Substitutions in a nanobody against a helix-turn-helix protein

The target is a small helix-turn-helix domain-containing protein. The nanobody's site on it spans helical surfaces from the first part and the middle of the chain, together with a loop near the C-terminus.

Target sequence: MTGIEKAIQKFGTGAALGRALGFSKMTISNWKKTGIPPDHIRSVFELTGVTPHELRPDLYPNPTDALPSQEASAK

Starting nanobody: AVQLQASGGGFVQPGGSLRLSCAASGFTFSNFNMGWFRQAPGKEREFVSAIFDDGSSTYYADSVKGRFTISRDNSKNTVYLQMNSLRAEDTATYYCAAGASRFFSTQGYYVYWGQGTQVTVSS

In silico complex, binder last:
């Protein structure tokens, strides 16, 4: 299951995820095929909890890549 | 449509207690972390408490630790805030919110918001 598919499952539908992120359901559907554009990875991570590694393992090959420090996550 | 309906606010004397409820509909409640934020007139909205979707990971602003207890009941799609030892500085509109981010204290990471319930603590 890809990272975008995990986010869709959490919100129920691509349309619901799109409403939460500010994108159309067609954009979300296209991301399932093409991958999330790199400039949206951070905002999708921040809003859905799906990590950069899960969203784009080709860009973030380690599970902890681009994760904030433990101090930042505790806030 | 998503709805978060907060209730249980009111007028109470210092040292008193109130229990807030927030009933959710229109999304899979058990998949979301729930938070309480508050805003006093003329002030910015601030984090109060959060409970994760596992039902046991709970977090509190320092100003409410030991006095407030957050809980949730997934069978009723409801999150609660038990507020004890209330003080005048707790006077605010209390908002419940739902999010999927692990960053529980940042209001911008919550995607669904309730309309709020007023809590007034005055002698």
């Amino acid at each position: 299951m890809t990272g975008i598919e995990k986010a869709i499952q959490k919100f129920g539908t691509g349309a619901a995820l799109g409403r939460a992120l500010g994108f159309s359901k067609m954009t979300i559907s296209n991301w399932k095929k093409t991958g999330i554009p790199p400039d949206h990875i951070r905002s999708v991570f921040e809003l859905t909890g799906v990590t950069p590694h899960e969203l784009r393992p080709d860009l973030y090959p380690n599970p902890t890549d681009a994760l904030p420090s433990q101090e930042a996550s505790a806030k | 449509a998503v709805q978060l309906q907060a209730s249980g606010g009111g007028f109470v004397q210092p040292g008193g207690s109130l229990r807030l409820s927030c009933a959710a509909s229109g999304f899979t409640f058990s998949n979301f972390n729930m938070g309480w934020f508050r805003q006093a007139p003329g002030k910015e909205r601030e984090f109060v408490s959060a409970i994760f979707d596992d039902g046991s990971s709970t977090y509190y602003a320092d100003s409410v630790k030991g006095r407030f207890t957050i809980s949730r009941d997934n069978s009723k799609n409801t999150v609660y805030l038990q507020m004890n030892s209330l003080r005048a500085e707790d006077t605010a509109t209390y908002y419940c919110a739902a999010g999927a981010s692990r960053f529980f204290s940042t209001q911008g990471y919550y995607v669904y918001w309730g309309q709020g319930t007023q809590v007034t603590v005055s002698s």

All structures here are computational predictions, and every outcome comes from assessing the modelled interface rather than from measurement.

At the start, binder Phe32 in CDR1 and Ala100 and Val111 in CDR3 gather around target Phe11. Also in CDR3, Ser101 and Tyr109 hydrogen-bond to target Glu46, while Phe103 lies against target Phe45, Pro68 and Ser73. This design is the first running best.

Step 1 is R102P in CDR3, where the arginine only grazes target Phe45, Thr51 and Ser73. The substitution is predicted to improve binding and is carried forward. Pro102 rests against target Phe45, and its ring probably stiffens the loop while giving the aromatic side chain a compact nonpolar partner.

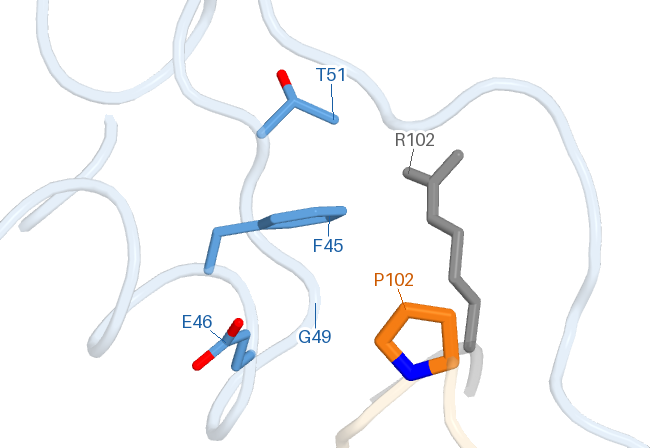
R102P beside target Phe45, Glu46, Gly49 and Thr51, with the old side chain gray, the new one orange and target residues blue. Dashes in these pictures mark polar contacts in a single prediction; a bond that most other predictions lack is treated as absent in the text.

Step 2 tests N31E in CDR1. Asn31 leans on target Lys10 and hydrogen-bonds to its backbone. The change is predicted to be strongly deleterious and is dropped. The variant has no reliable placement on the target. A glutamate side chain cannot donate a hydrogen bond as asparagine can, which may matter more than any attraction to the lysine.

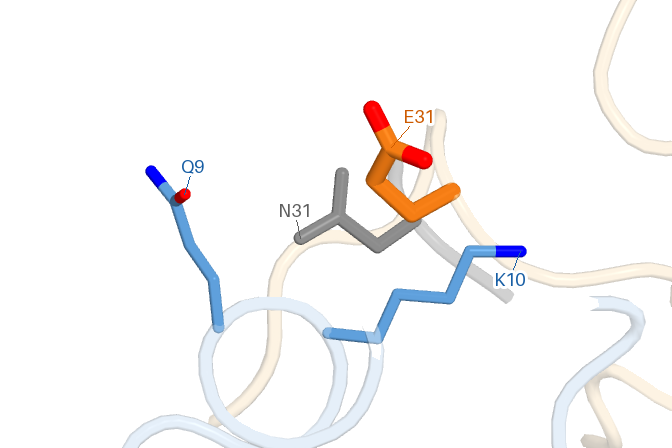
N31E with target Gln9 and Lys10.

Step 3, Y109W, replaces a CDR3 tyrosine that hydrogen-bonds to target Glu46 and lies against both it and Leu47. Tryptophan is predicted to impair binding severely, so tyrosine stays. The resulting complex is uncertain, but the larger indole plausibly cannot put a donor where the hydroxyl was.

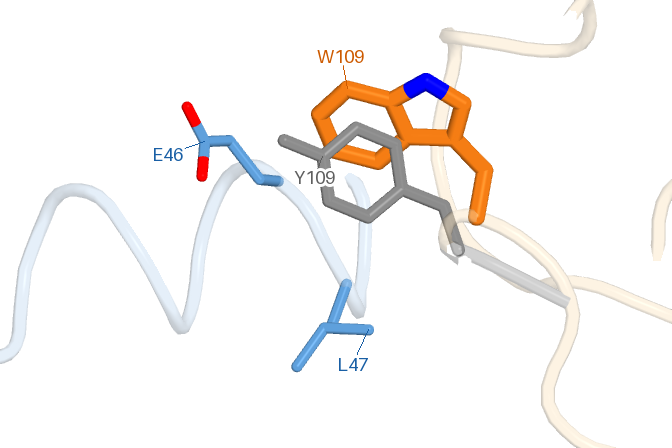
Y109W laid onto the earlier design's pose, near target Glu46 and Leu47.

In step 4, F103N changes the CDR3 ring that contacts target Phe45, Glu46 and Pro68. This is predicted to be highly deleterious and is not kept. No dependable pose emerges, probably because a small polar amide cannot cover this largely nonpolar patch.

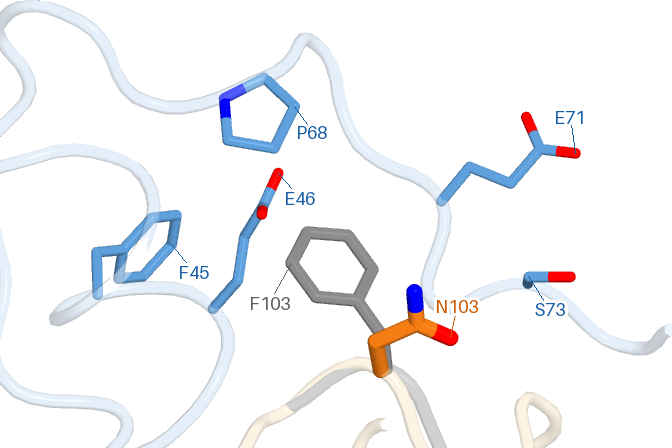
F103N overlaid on the earlier pose, with target Phe45, Glu46, Pro68, Glu71 and Ser73.

Step 5 makes F52N in CDR2, where the phenylalanine has no persistent contact with the target. It is predicted to be beneficial and joins R102P in the running best. Asn52 makes no steady contact either, but binder Phe103 now also reaches target Ala72. The benefit may be indirect, perhaps through the way CDR3 settles.

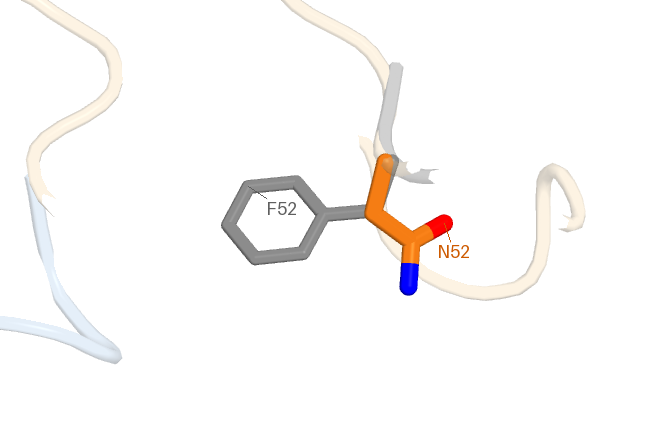
F52N, with no target residue close enough to be drawn.

Step 6 is F103H, at the ring now touching target Phe45, Glu46, Pro68 and Ala72. Histidine is predicted to impair binding greatly and is set aside. The model cannot place this variant with confidence. Taken with F103N, the result suggests that the patch needs a hydrophobic side chain, and that a smaller, more polar ring is not enough.

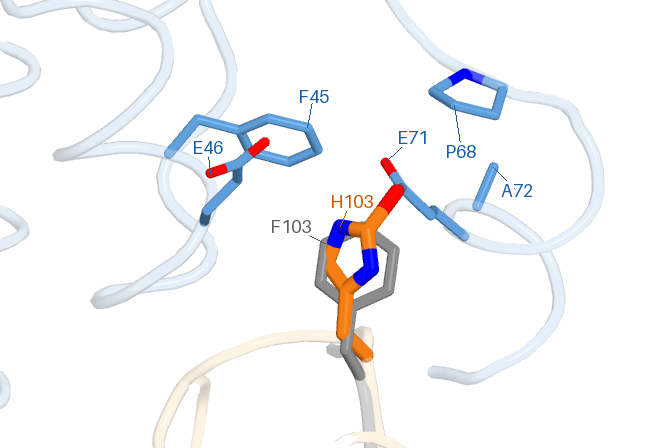
F103H among target Phe45, Glu46, Pro68, Glu71 and Ala72.

Step 7, P102R, puts arginine back where proline meets target Phe45. The reversal is predicted to be strongly deleterious, and proline remains. Arg102 still contacts target Phe45, and binder Phe47 and Val111 gain contacts with target Ala74 and Leu47, respectively. However, binder Phe103 loses target Phe45, which suggests that proline helps position the neighbouring ring.

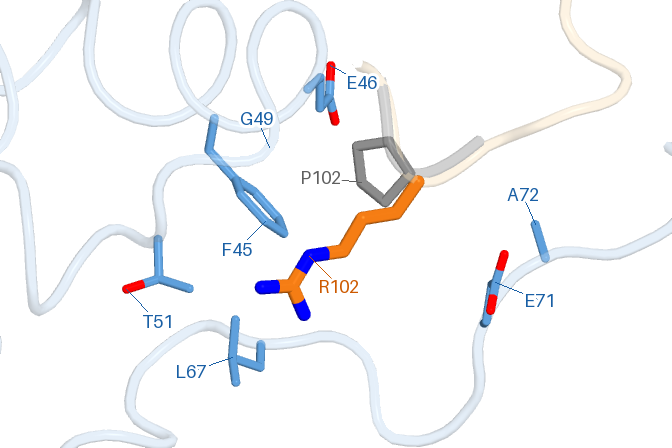
P102R with nearby target residues including Phe45, Glu46, Glu71 and Ala72.

Step 8 introduces V111R in CDR3, where valine sits against target Phe11 and Ala20. It is predicted to impair binding sharply and is discarded. No trustworthy arrangement is found, and a long charged side chain is likely a poor match for this small hydrophobic spot.

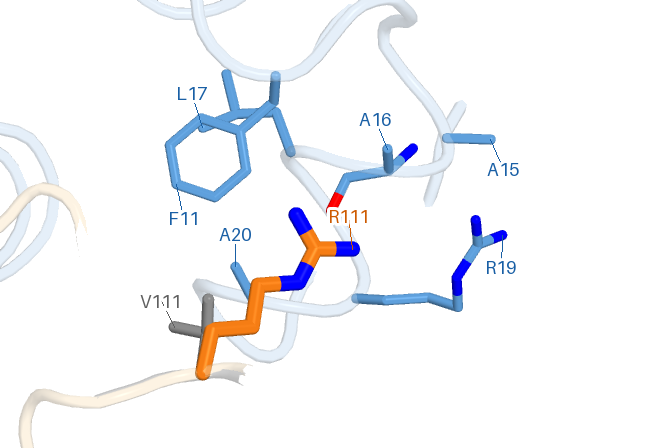
V111R superimposed on the earlier pose, near target residues including Phe11, Arg19 and Ala20.

In step 9, P102I exchanges the proline on target Phe45 for isoleucine. The substitution is predicted to be highly deleterious, leaving the running best unchanged. Its binding geometry is unresolved. Since isoleucine is also nonpolar, hydrophobicity alone seems unable to replace proline.

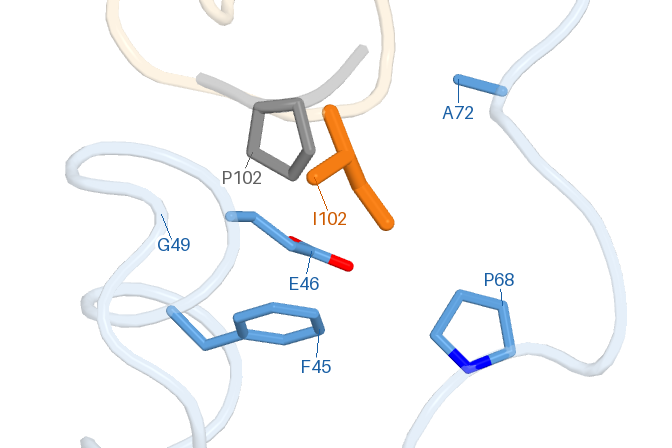
P102I with target Phe45, Glu46, Gly49, Pro68 and Ala72.

Step 10 tries P102G at the same contact with target Phe45. Glycine is predicted to impair binding severely and is not retained. The pose is again unreliable. Glycine removes both the ring's surface and its restraint on the backbone, so simply avoiding bulk does not appear sufficient.

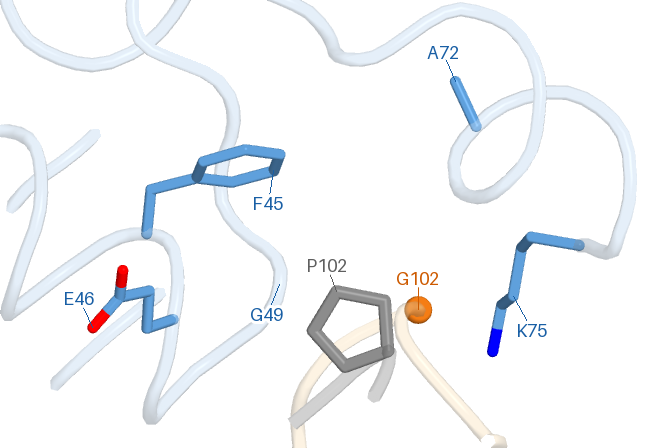
P102G with target Phe45, Glu46, Gly49, Ala72 and Lys75.

Step 11, F32H, alters the CDR1 phenylalanine that rests on target Phe11. It is predicted to be strongly deleterious and is dropped. There is no convincing model of the complex, though a polar imidazole is presumably a poorer partner for the target's phenyl ring.

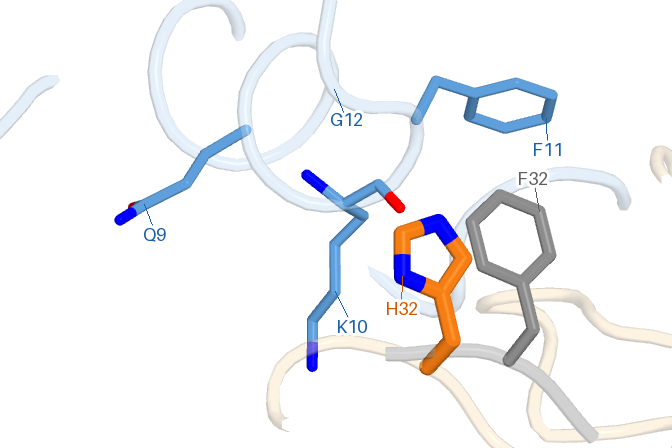
F32H beside target Gln9, Lys10, Phe11 and Gly12.

Step 12 is N31S, at the asparagine that hydrogen-bonds to the backbone of target Lys10. Serine is predicted to impair binding greatly, so asparagine stays. Ser31 keeps no lasting contact with the target and is probably too short to reach. Together with N31E, this points to a need for a donor of suitable length.

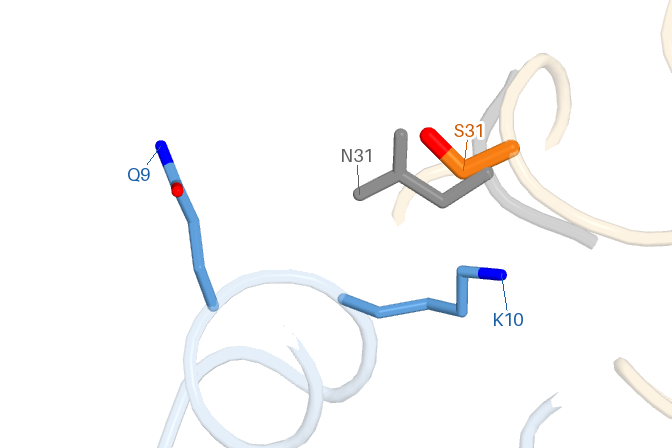
N31S near target Gln9 and Lys10.

With P102H, step 13 places histidine where proline touches target Phase45. This is predicted to be highly deleterious and is not carried forward. The variant cannot be positioned reliably. Arginine, isoleucine, glycine and histidine differ widely, yet all lack proline's backbone constraint, which is the likeliest common explanation.

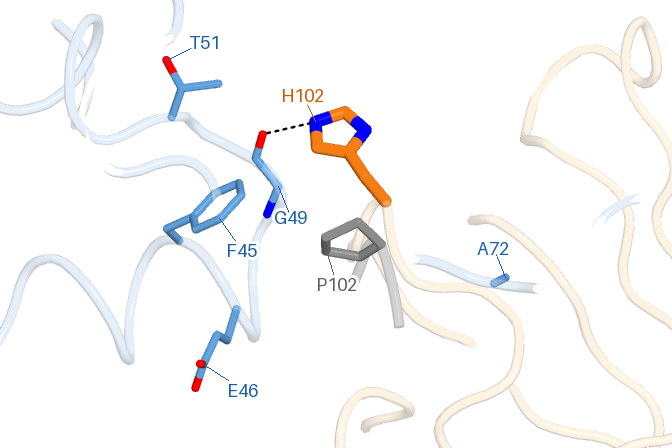
P102H with target Phe45, Glu46, Gly49, Thr51 and Ala72.

Step 14 tests F32L, replacing the ring against target Phe11 with an aliphatic side chain. Leucine is predicted to impair binding severely, and phenylalanine is kept. No clear pose results. As neither histidine nor leucine substitutes, the position seems to need a side chain that is both flat and hydrophobic.

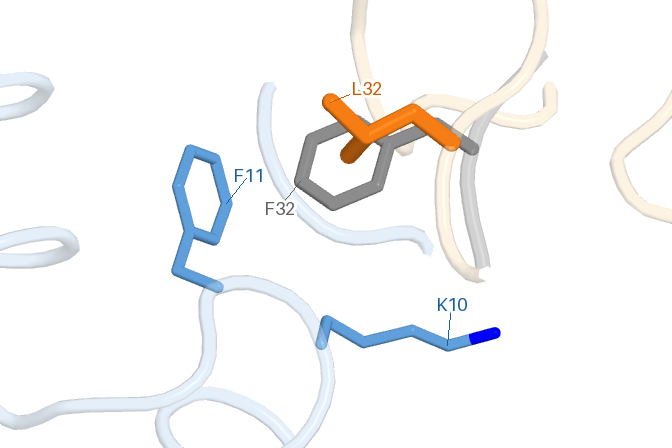
F32L beside target Lys10 and Phe11.

Step 15 makes Y112R in CDR3, where tyrosine only brushes target Phe11. The change is predicted to be strongly deleterious and is discarded. The complex becomes uncertain, and so faint a contact does not explain the loss. Tyrosine may instead support the shape of the loop.

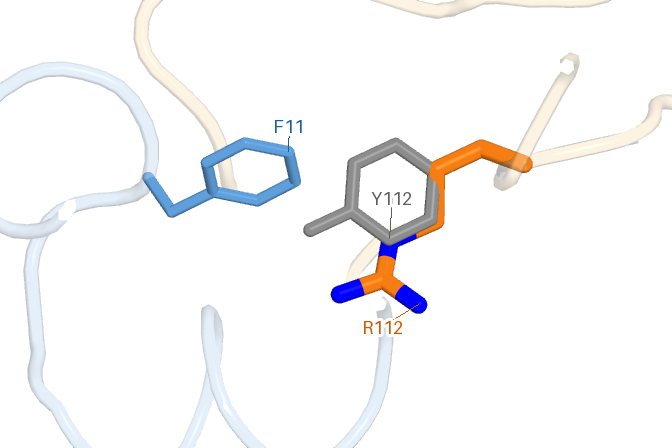
Y112R laid onto the earlier pose, with target Phe11.

Step 16 makes G108R in CDR3, where glycine only skims target Leu47. It is predicted to improve binding and enters the running best. Arg108 has similarly marginal contact with Leu47, so the contacts leave this gain unexplained.

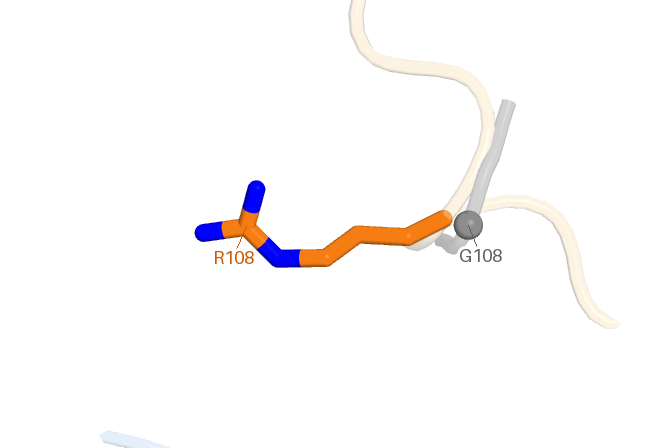
G108R, with no target residue near enough to be shown.

Step 17, S101K, replaces the CDR3 serine that hydrogen-bonds to the backbone of target Glu46. Lysine is predicted to be highly deleterious, and serine stays. The model settles on no credible placement, possibly because lysine is too long for such a close approach to the target backbone.

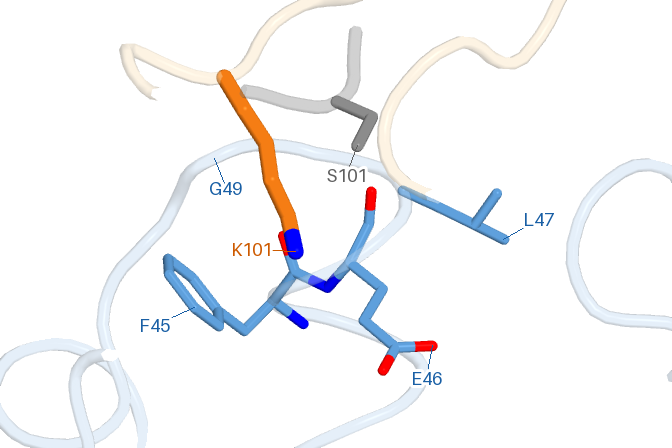
S101K with target Phe45, Glu46, Leu47 and Gly49.

The best design overall is F52N+R102P+G108R. Together these substitutions are predicted to improve binding greatly over the start, with moderate confidence in the modelled interface.

Final nanobody: AVQLQASGGGFVQPGGSLRLSCAASGFTFSNFNMGWFRQAPGKEREFVSAINDDGSSTYYADSVKGRFTISRDNSKNTVYLQMNSLRAEDTATYYCAAGASPFFSTQRYYVYWGQGTQVTVSS

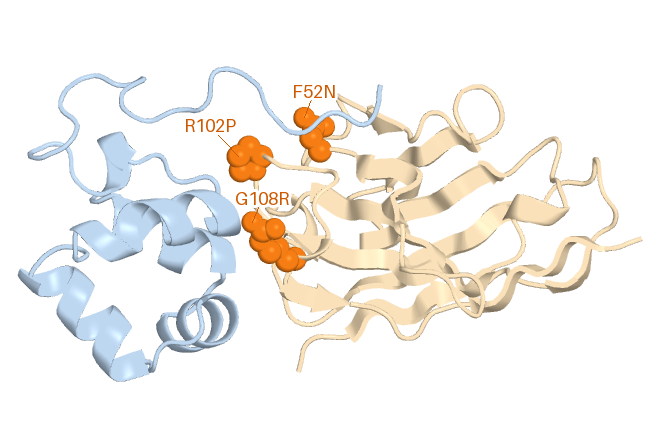
The whole final complex, with the target pale blue, the binder pale orange and the side chains that differ from the start as orange spheres.

The predictions favor a binder that covers two nonpolar patches on this target, mainly with CDR3. Around target Phe11, they favor a phenyl ring at binder position 32 and a compact hydrophobic residue at 111, alongside Ala100, which is not varied here. Around target Phe45 and Pro68, they favor a rigid proline at 102 followed by phenylalanine at 103. Hydrogen bonds flank these patches: binder Asn31 to the backbone of target Lys10, the small binder Ser101 to the backbone of target Glu46, and binder Tyr109 to that same glutamate.

Away from the main contacts, the predictions prefer binder Asn52, Arg108 and Tyr112, for less certain reasons. They disfavor polar or charged replacements at 32, 103 and 111, leucine at 32, bulkier residues at 101 and 109, glutamate or serine at 31, and every alternative tried for Pro102.